# A minibinder on the sheet edge of a universal stress protein

The starting design is an 81-residue minibinder that lies along the edge of its target, a universal stress protein from Betaproteobacteria.

Target sequence: MFKRFLIPTDGSERSLKTAQAALALAKESEATVHVVSVYDPVPVTMMAEYPLPTMNDYQDVLKAQAQKAVDSVKALADADQIACATTVMSSGLTYQAIIDAAKAHHCDLIVMASHGRRGIGAMLLGSETQKVLTHSDIPVLVYR

Starting binder: KKLFIILDATYKGKPVRFILPVDEDKDKDKPDYILSFPSKDKKKPLVEIYLKYDKKNKKVKVKILNPSPDFIFKSIKLFEK

Predicted complex (target, then binder):
């Protein structure tokens, strides 16, 4: 029986629908959930094009967007009285950050969308989702 | 009235149950859910279970790749509540 889910979100409609399915499963299973959003801080080549104060402003915007994404899912969990914690992470390796978060928060299941924000809908799985499937040490449930 | 897929199995000797809501507006040529189980030996391929609600025939299509003794399928049912 799975008891603690990791739910990655990027704020997209697809990830929000996935979170709703994950919360429905958590409610039926009496599981707790941990919601994570990962933002890429800045590629090295972009750092050469931005002054340091502008770089800090850019990172603050990305962090705020990631925070809004996890807050949206937390609101859904709170409405269903599901125990929910949230984390925002900065990483250039999104799939690895997801796997690390699942380990750090003692999750036994990852529930994630087939594609992220920029995914091509014609493909079965987006690249980050495929990487999570192949590198995860715990089961992964993908919702399309 | 909501429709659910109920999947019962054992994973590493322990019972597991998935109660998965079905969205009837989905692309009928693609799975609704993919369930992936890691292998202890990372050189072995993943166990993958593809689940698709077939509304036309009112049943669940199941495809299982790379079966493993760590995952034993028991049953799949449709449930409406």
């Amino acid at each position: 029986m799975f008891k603690r889910f990791l739910i990655p979100t990027d704020g997209s409609e697809r990830s929000l629908k996935t979170a709703q399915a994950a919360l429905a499963l958590a409610k039926e299973s009496e599981a707790t959930v941990h919601v994570v959003s990962v933002y890429d801080p800045v590629p090295v080549t972009m750092m050469a094009e931005y002054p340091l104060p502008t770089m800090n402003d850019y990172q603050d915007v990305l962090k705020a967007q990631a925070q809004k994404a996890v807050d949206s899912v937390k609101a859904l969990a709170d409405a269903d009285q599901i125990a929910c914690a949230t984390t925002v992470m900065s990483s250039g390796l999104t799939y690895q950050a997801i796997i690390d978060a699942a380990k750090a928060h003692h999750c036994d299941l990852i529930v994630m969308a087939s594609h992220g924000r920029r995914g091509i809908g014609a493909m079965l799985l987006g690249s980050e989702t495929q990487k999570v499937l192949t590198h995860s040490d715990i089961p992964v449930l993908v919702y399309r | 009235k909501k429709l659910f897929i109920i999947l019962d199995a054992t994973y590493k000797g322990k019972p597991v149950r998935f109660i998965l809501p079905v969205d009837e507006d989905k692309d009928k040529d693609k799975p609704d859910y993919i369930l992936s189980f890691p292998s202890k030996d990372k050189k072995k391929p993943l166990v993958e279970i593809y689940l698709k609600y077939d509304k036309k025939n009112k049943k669940v299509k199941v495809k299982i790749l790379n079966p493993s003794p760590d995952f034993i399928f028991k049953s799949i049912k449709l449930f409406e509540k």

All the structures and binding outcomes we discuss are computed, and none has been measured.

The binder's third strand pairs with the target's last strand, with backbone hydrogen bonds from binder D32, I34 and S36 to target R144, V142 and V140. Its second strand covers target F2 and the helix carrying A21, A24 and E28, while loops reach around both ends of the pairing. We compare each mutant with the reference, the best design so far.

## The paired strand and its flanking loops

We begin with L35A and Y50F. Binder L35 rests against target L141, and Y50 only grazes target L124. The calculation disfavors this mutant. F50 still grazes L124, but A35 is left with faint contact to target V140 and L141. Shortening the leucine probably costs nonpolar packing, although the lost tyrosine hydroxyl could also matter.

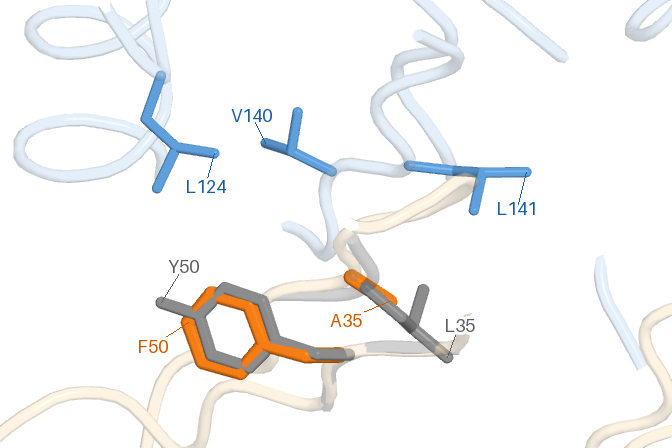
L35A and Y50F near target L124, V140 and L141, with old side chains gray, new ones orange and target residues blue. Here and below, any dashes link polar atoms that lie close in one sampled model; the text counts only contacts that most of the models share.

Next come P31W and S36I. Binder P31 sits against target L124, and S36 touches target L133 beside its backbone bond. By the model, the pair is less likely to bind. I36 keeps the serine's contacts, whereas W31 leaves L124 and merely brushes target R144. That points tentatively to the tryptophan: extra bulk need not mean extra contact.

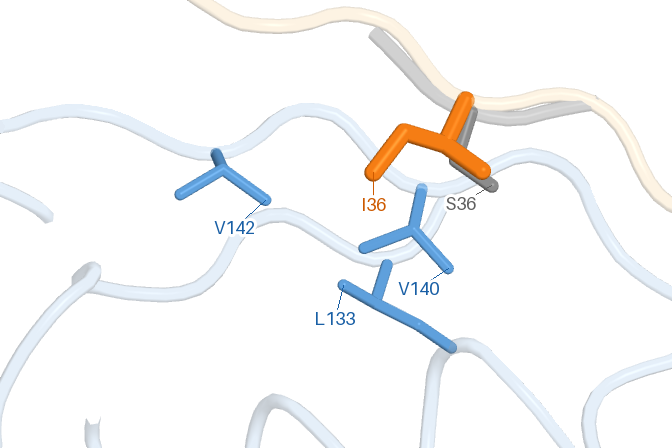
S36I with target L133, V140 and V142.

Now take D23E and F37Y. Binder D23 lightly touches target Y143, and F37 lies against target P139. This mutant is strongly disfavored by the calculation, which cannot place it reliably. Both replacements are chemically modest, and without a trustworthy pose we cannot explain the drop.

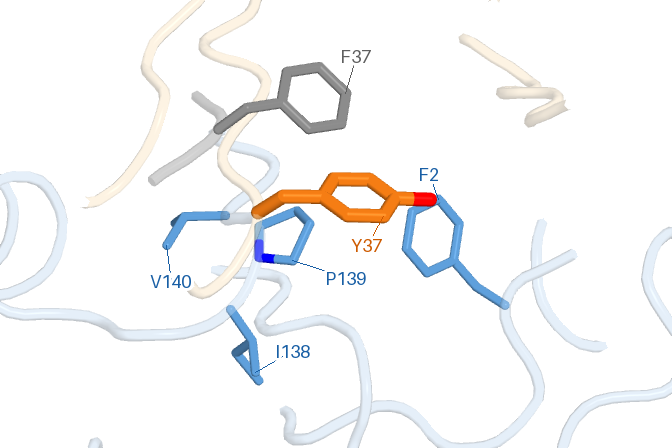
F37Y, overlaid on the reference pose, with target F2, I138, P139 and V140.

P38Y and L46S alter the loop after the paired strand. Binder P38 nestles against target D137, I138 and P139, while L46 meets target L133 and T134. The model makes binding much less likely, again with no dependable pose. Proline restricts the backbone, so removing it may unsettle the loop, but we cannot separate that from losing the leucine.

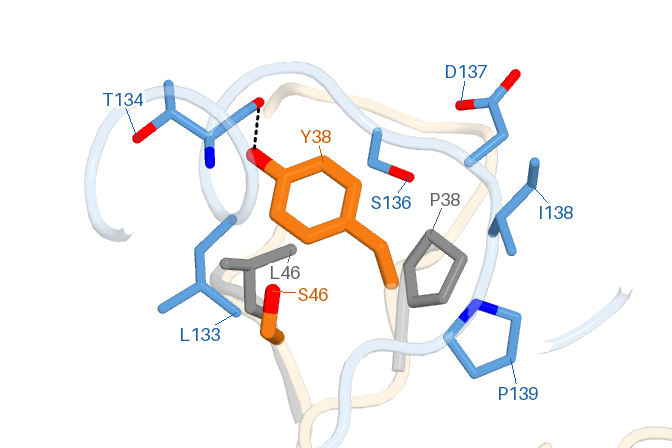
P38Y and L46S beside target L133, T134 and S136 through P139.

Then we have K30R and I34G. Binder K30 hydrogen-bonds to the backbone of target G121 and A122 and lies against the like-charged target R144; I34 covers target L124 and L125. The calculation comes out heavily against this mutant. R30 loses those hydrogen bonds yet stays near the positive charge. G34 keeps its strand bond but has no side chain to cover the leucines. Either loss could contribute, as could glycine's flexibility within a strand.

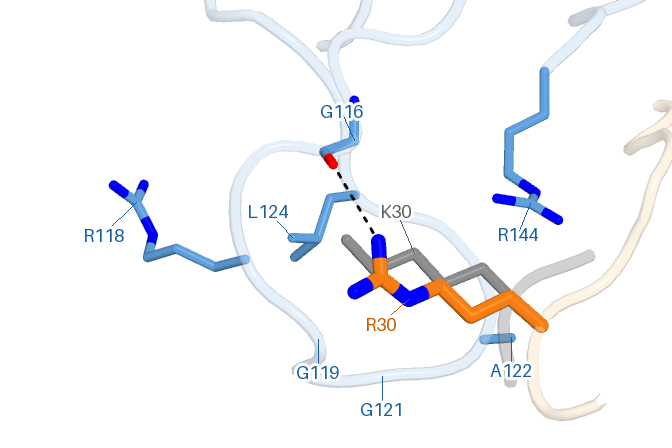
K30R near target G121, A122, L124 and R144.

Consider K26M and D27E. Binder K26 packs against and hydrogen-bonds to target Y143 and R144, while D27 has no consistent target contact. Binding becomes less likely in the model. M26 retains only packing on R144, and E27 forms a salt bridge to that arginine. Farther off, binder P21 loses target A24, and binder L46 loses target L133 and T134. The cause is unclear, but a new salt bridge evidently does not ensure a gain.

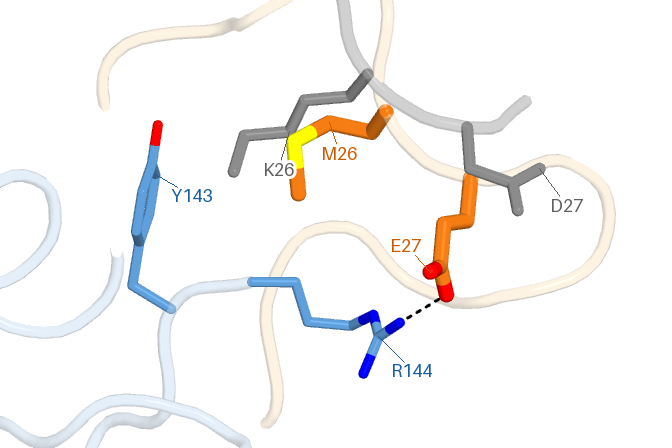
K26M and D27E with target Y143 and R144.

## The helix face and the strands around it

We turn to L20V and Y33W. Binder L20 skims target L25 and L141, and Y33 lies on target L141 and Y143. These replacements are disfavored by a wide margin in the calculation. V20 no longer reaches the target consistently. W33 adds target A21 and V142, while binder P21 loses target A24. Perhaps the larger ring crowds the space between sheet and helix, though the shorter valine may share responsibility.

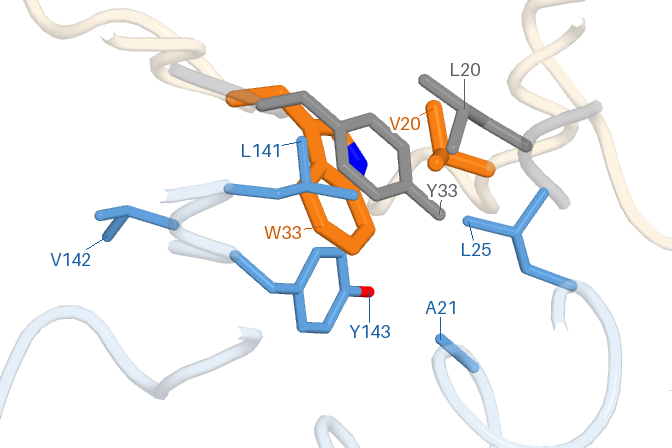
Y33W and L20V with target A21, L25, L141, V142 and Y143.

Another mutant combines I19Y and S36V. Binder I19 leans on target E28, and S36 has its contact with target L133 and its bond to V140. The calculation favors this one, so it becomes the reference. Y19 spans target L25 as well as E28, and V36 keeps the serine's contacts, although binder L46 loosens from target L133 and T134. Valine suits both a strand and a leucine neighbor, and tyrosine offers a broad face to the helix. Either may help; the similarly branched I36 did not rescue its own mutant.

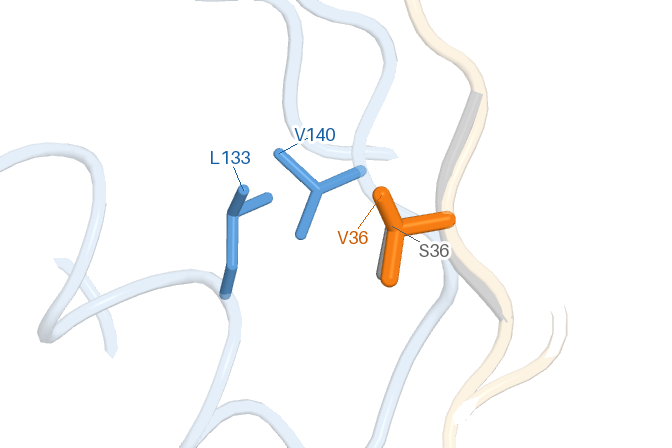
S36V with target L133 and V140.

On that background we try Y11F and P31R. Binder Y11 rests on target P139, and P31 now touches target L124 and R144. By the model, this mutant is far less likely to bind. F11 keeps only a trace of the P139 contact. R31 leaves L124 to hydrogen-bond with target Y143, and binder K26 loses its packing there. Both large replacements for P31 have abandoned L124, suggesting that the compact proline fits this loop better, though Y11F may also be costly.

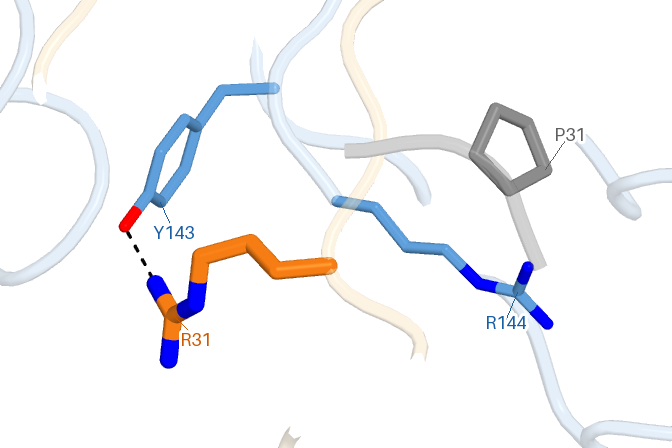
P31R with target Y143 and R144, the old binder overlaid on the new pose.

Y19R and V36M revisit the positions we carried forward. Binder Y19 covers target L25 and E28, and V36 meets target L133. The calculation strongly disfavors the combination. R19 makes a salt bridge with E28 but gives up L25, while M36 keeps the valine's contacts. An exposed charge pair may be a poor trade for a ring, and flexible methionine may support the strand less well.

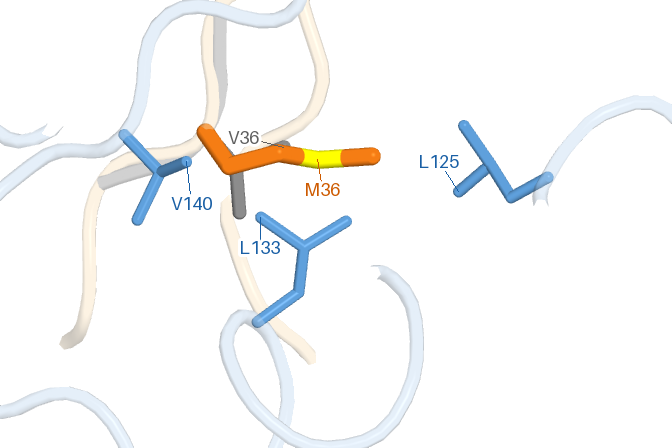
V36M with target L125, L133 and V140.

Next, Y19P replaces the same tyrosine, on target L25 and E28, and D23Q replaces the aspartate that skims target Y143. Modelled binding is much less likely. Yet P19 still touches both helix residues, and Q23 gains a hydrogen bond to Y143. The losses lie elsewhere: binder Y11 leaves target P139, and binder P21 leaves target A21. Proline lacks a backbone NH and may distort the second strand.

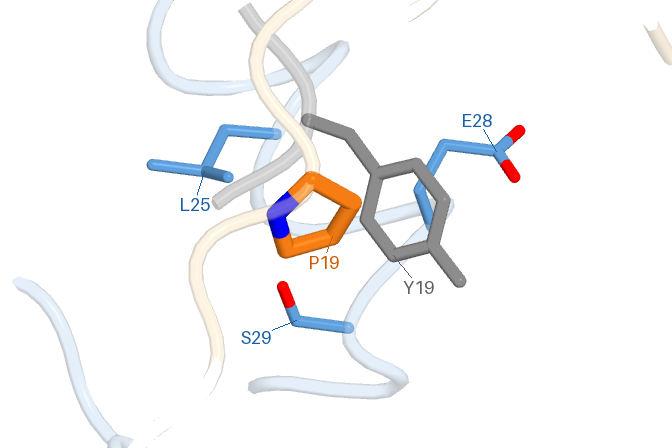
Y19P with target L25, E28 and S29.

## The nonpolar patch and the rim

F18N and P38N change binder F18, which sits against target F2, and P38, which fits against target D137 through P139. The calculation disfavors the mutant sharply and finds no convincing pose. Asparagine offers neither an aromatic surface nor proline's rigidity, so both replacements are plausible causes.

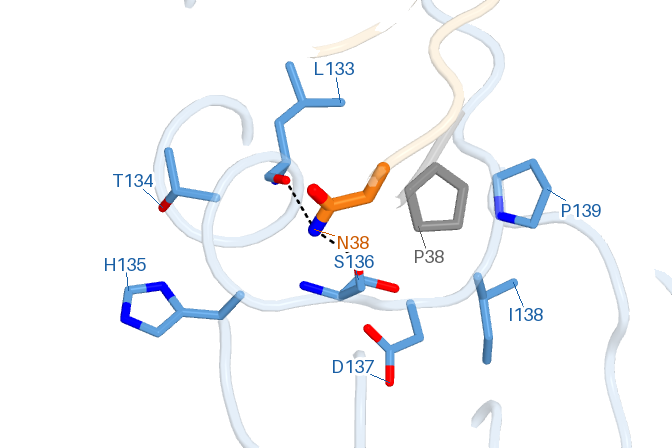
P38N beside target L133 through P139.

Now consider K30I and K42L. In this reference, binder K30 lies against target R144, and K42 forms a salt bridge with target D137. The mutant is less likely to bind, by the model. I30 keeps the R144 contact without the like charge, but L42 has no steady partner, and binder P31 shifts from target L124 to M123. Losing the bridge, or disturbing the loop, may outweigh any relief from repulsion.

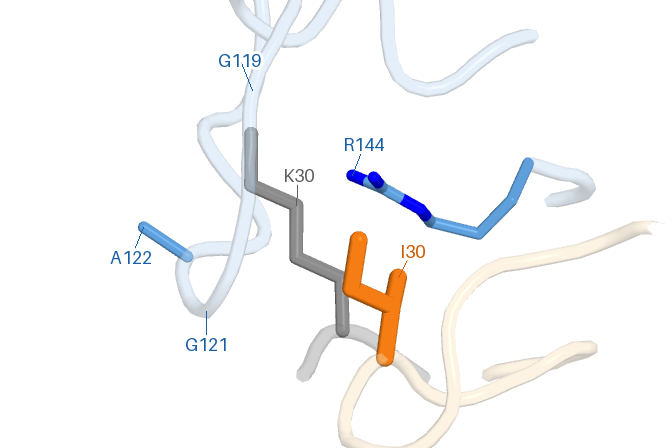
K30I with target G119, G121, A122 and R144.

With A9F and L46K, we change binder A9, which makes no regular target contact, and L46, now only brushing target L133 and T134. This mutant is favored by the calculation and takes over as the reference. F9 reaches target F2, and K46 lies against T134. Binder F18 and L20 now pack against target L25, while Y19 lets go of it. A fuller aromatic cluster around F2 is a plausible reason, and lysine may suit the rim, offering a hydrocarbon stem with a water-friendly tip. We cannot divide the credit.

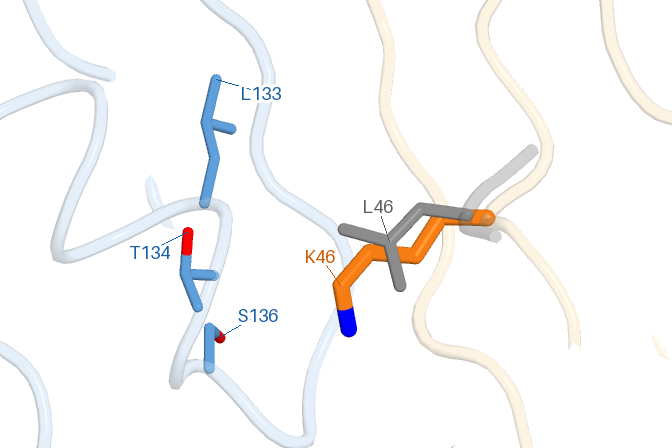
L46K with target L133, T134 and S136.

We follow with F18S and F37Y. Binder F18 bridges target F2 and L25, and F37 lies on target P139. The model finds binding far less likely. S18 scarcely reaches either partner. Y37 keeps P139 and adds F2, but binder F9 and Y11 both lose F2, and Y11 also loses P139. Removing the ring at 18 probably undoes the cluster, although F37Y appeared in another strongly disfavored mutant and remains suspect.

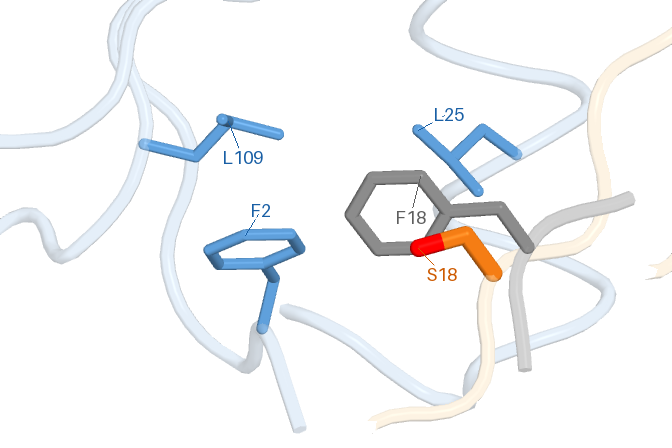
F18S with target F2, L25 and L109.

Then come K26S and I34L. Binder K26 hydrogen-bonds to target Y143 and R144, and I34 covers target L124. The calculation rates this mutant about level with the reference, which we keep. S26 only grazes R144, L34 moves to target M123, and binder D32 gains a salt bridge with R144. Binder K30 loses its hydrogen bonds but also its like-charge encounter with R144. These changes may offset one another, so K26's hydrogen bonds look dispensable here.

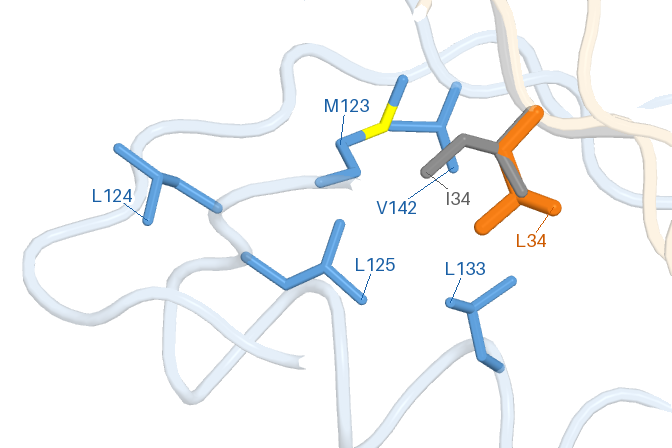
I34L with target M123, L124, L125, L133 and V142.

## What the target asks of a binder

The best design carries A9F, I19Y, S36V and L46K. By the model, it is far more likely to bind than the start, and its predicted interface is confident.

Final binder: KKLFIILDFTYKGKPVRFYLPVDEDKDKDKPDYILVFPSKDKKKPKVEIYLKYDKKNKKVKVKILNPSPDFIFKSIKLFEK

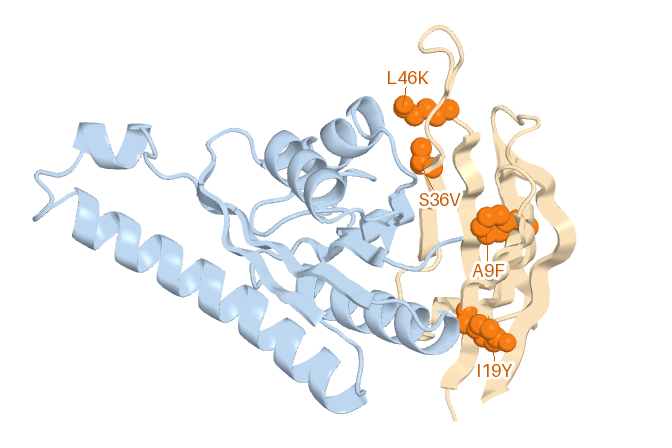
The final complex, with the target pale blue, the binder pale orange and side chains that differ from the start as orange spheres.

Because the replacements came in pairs, each preference is an inference. The predictions favor a strand paired with target V140 through R144, lined with binder Y33, a branched nonpolar residue at 34, L35, V36 and F37. They favor aromatic binder residues at 9, 11 and 18 around target F2, with Y19, L20 and P21 against the helix. In the binder's loops, they favor prolines at 31 and 38 and lysines at 30, 42 and 46, while position 26 seems more tolerant.

The predictions argue against stripping side chains from binder positions 18, 34 and 35, enlarging 31 or 33, adding a hydroxyl at 37, or putting proline at 19. Above all, they favor preserving the nonpolar packing around the paired strand over trading it for a new salt bridge or hydrogen bond.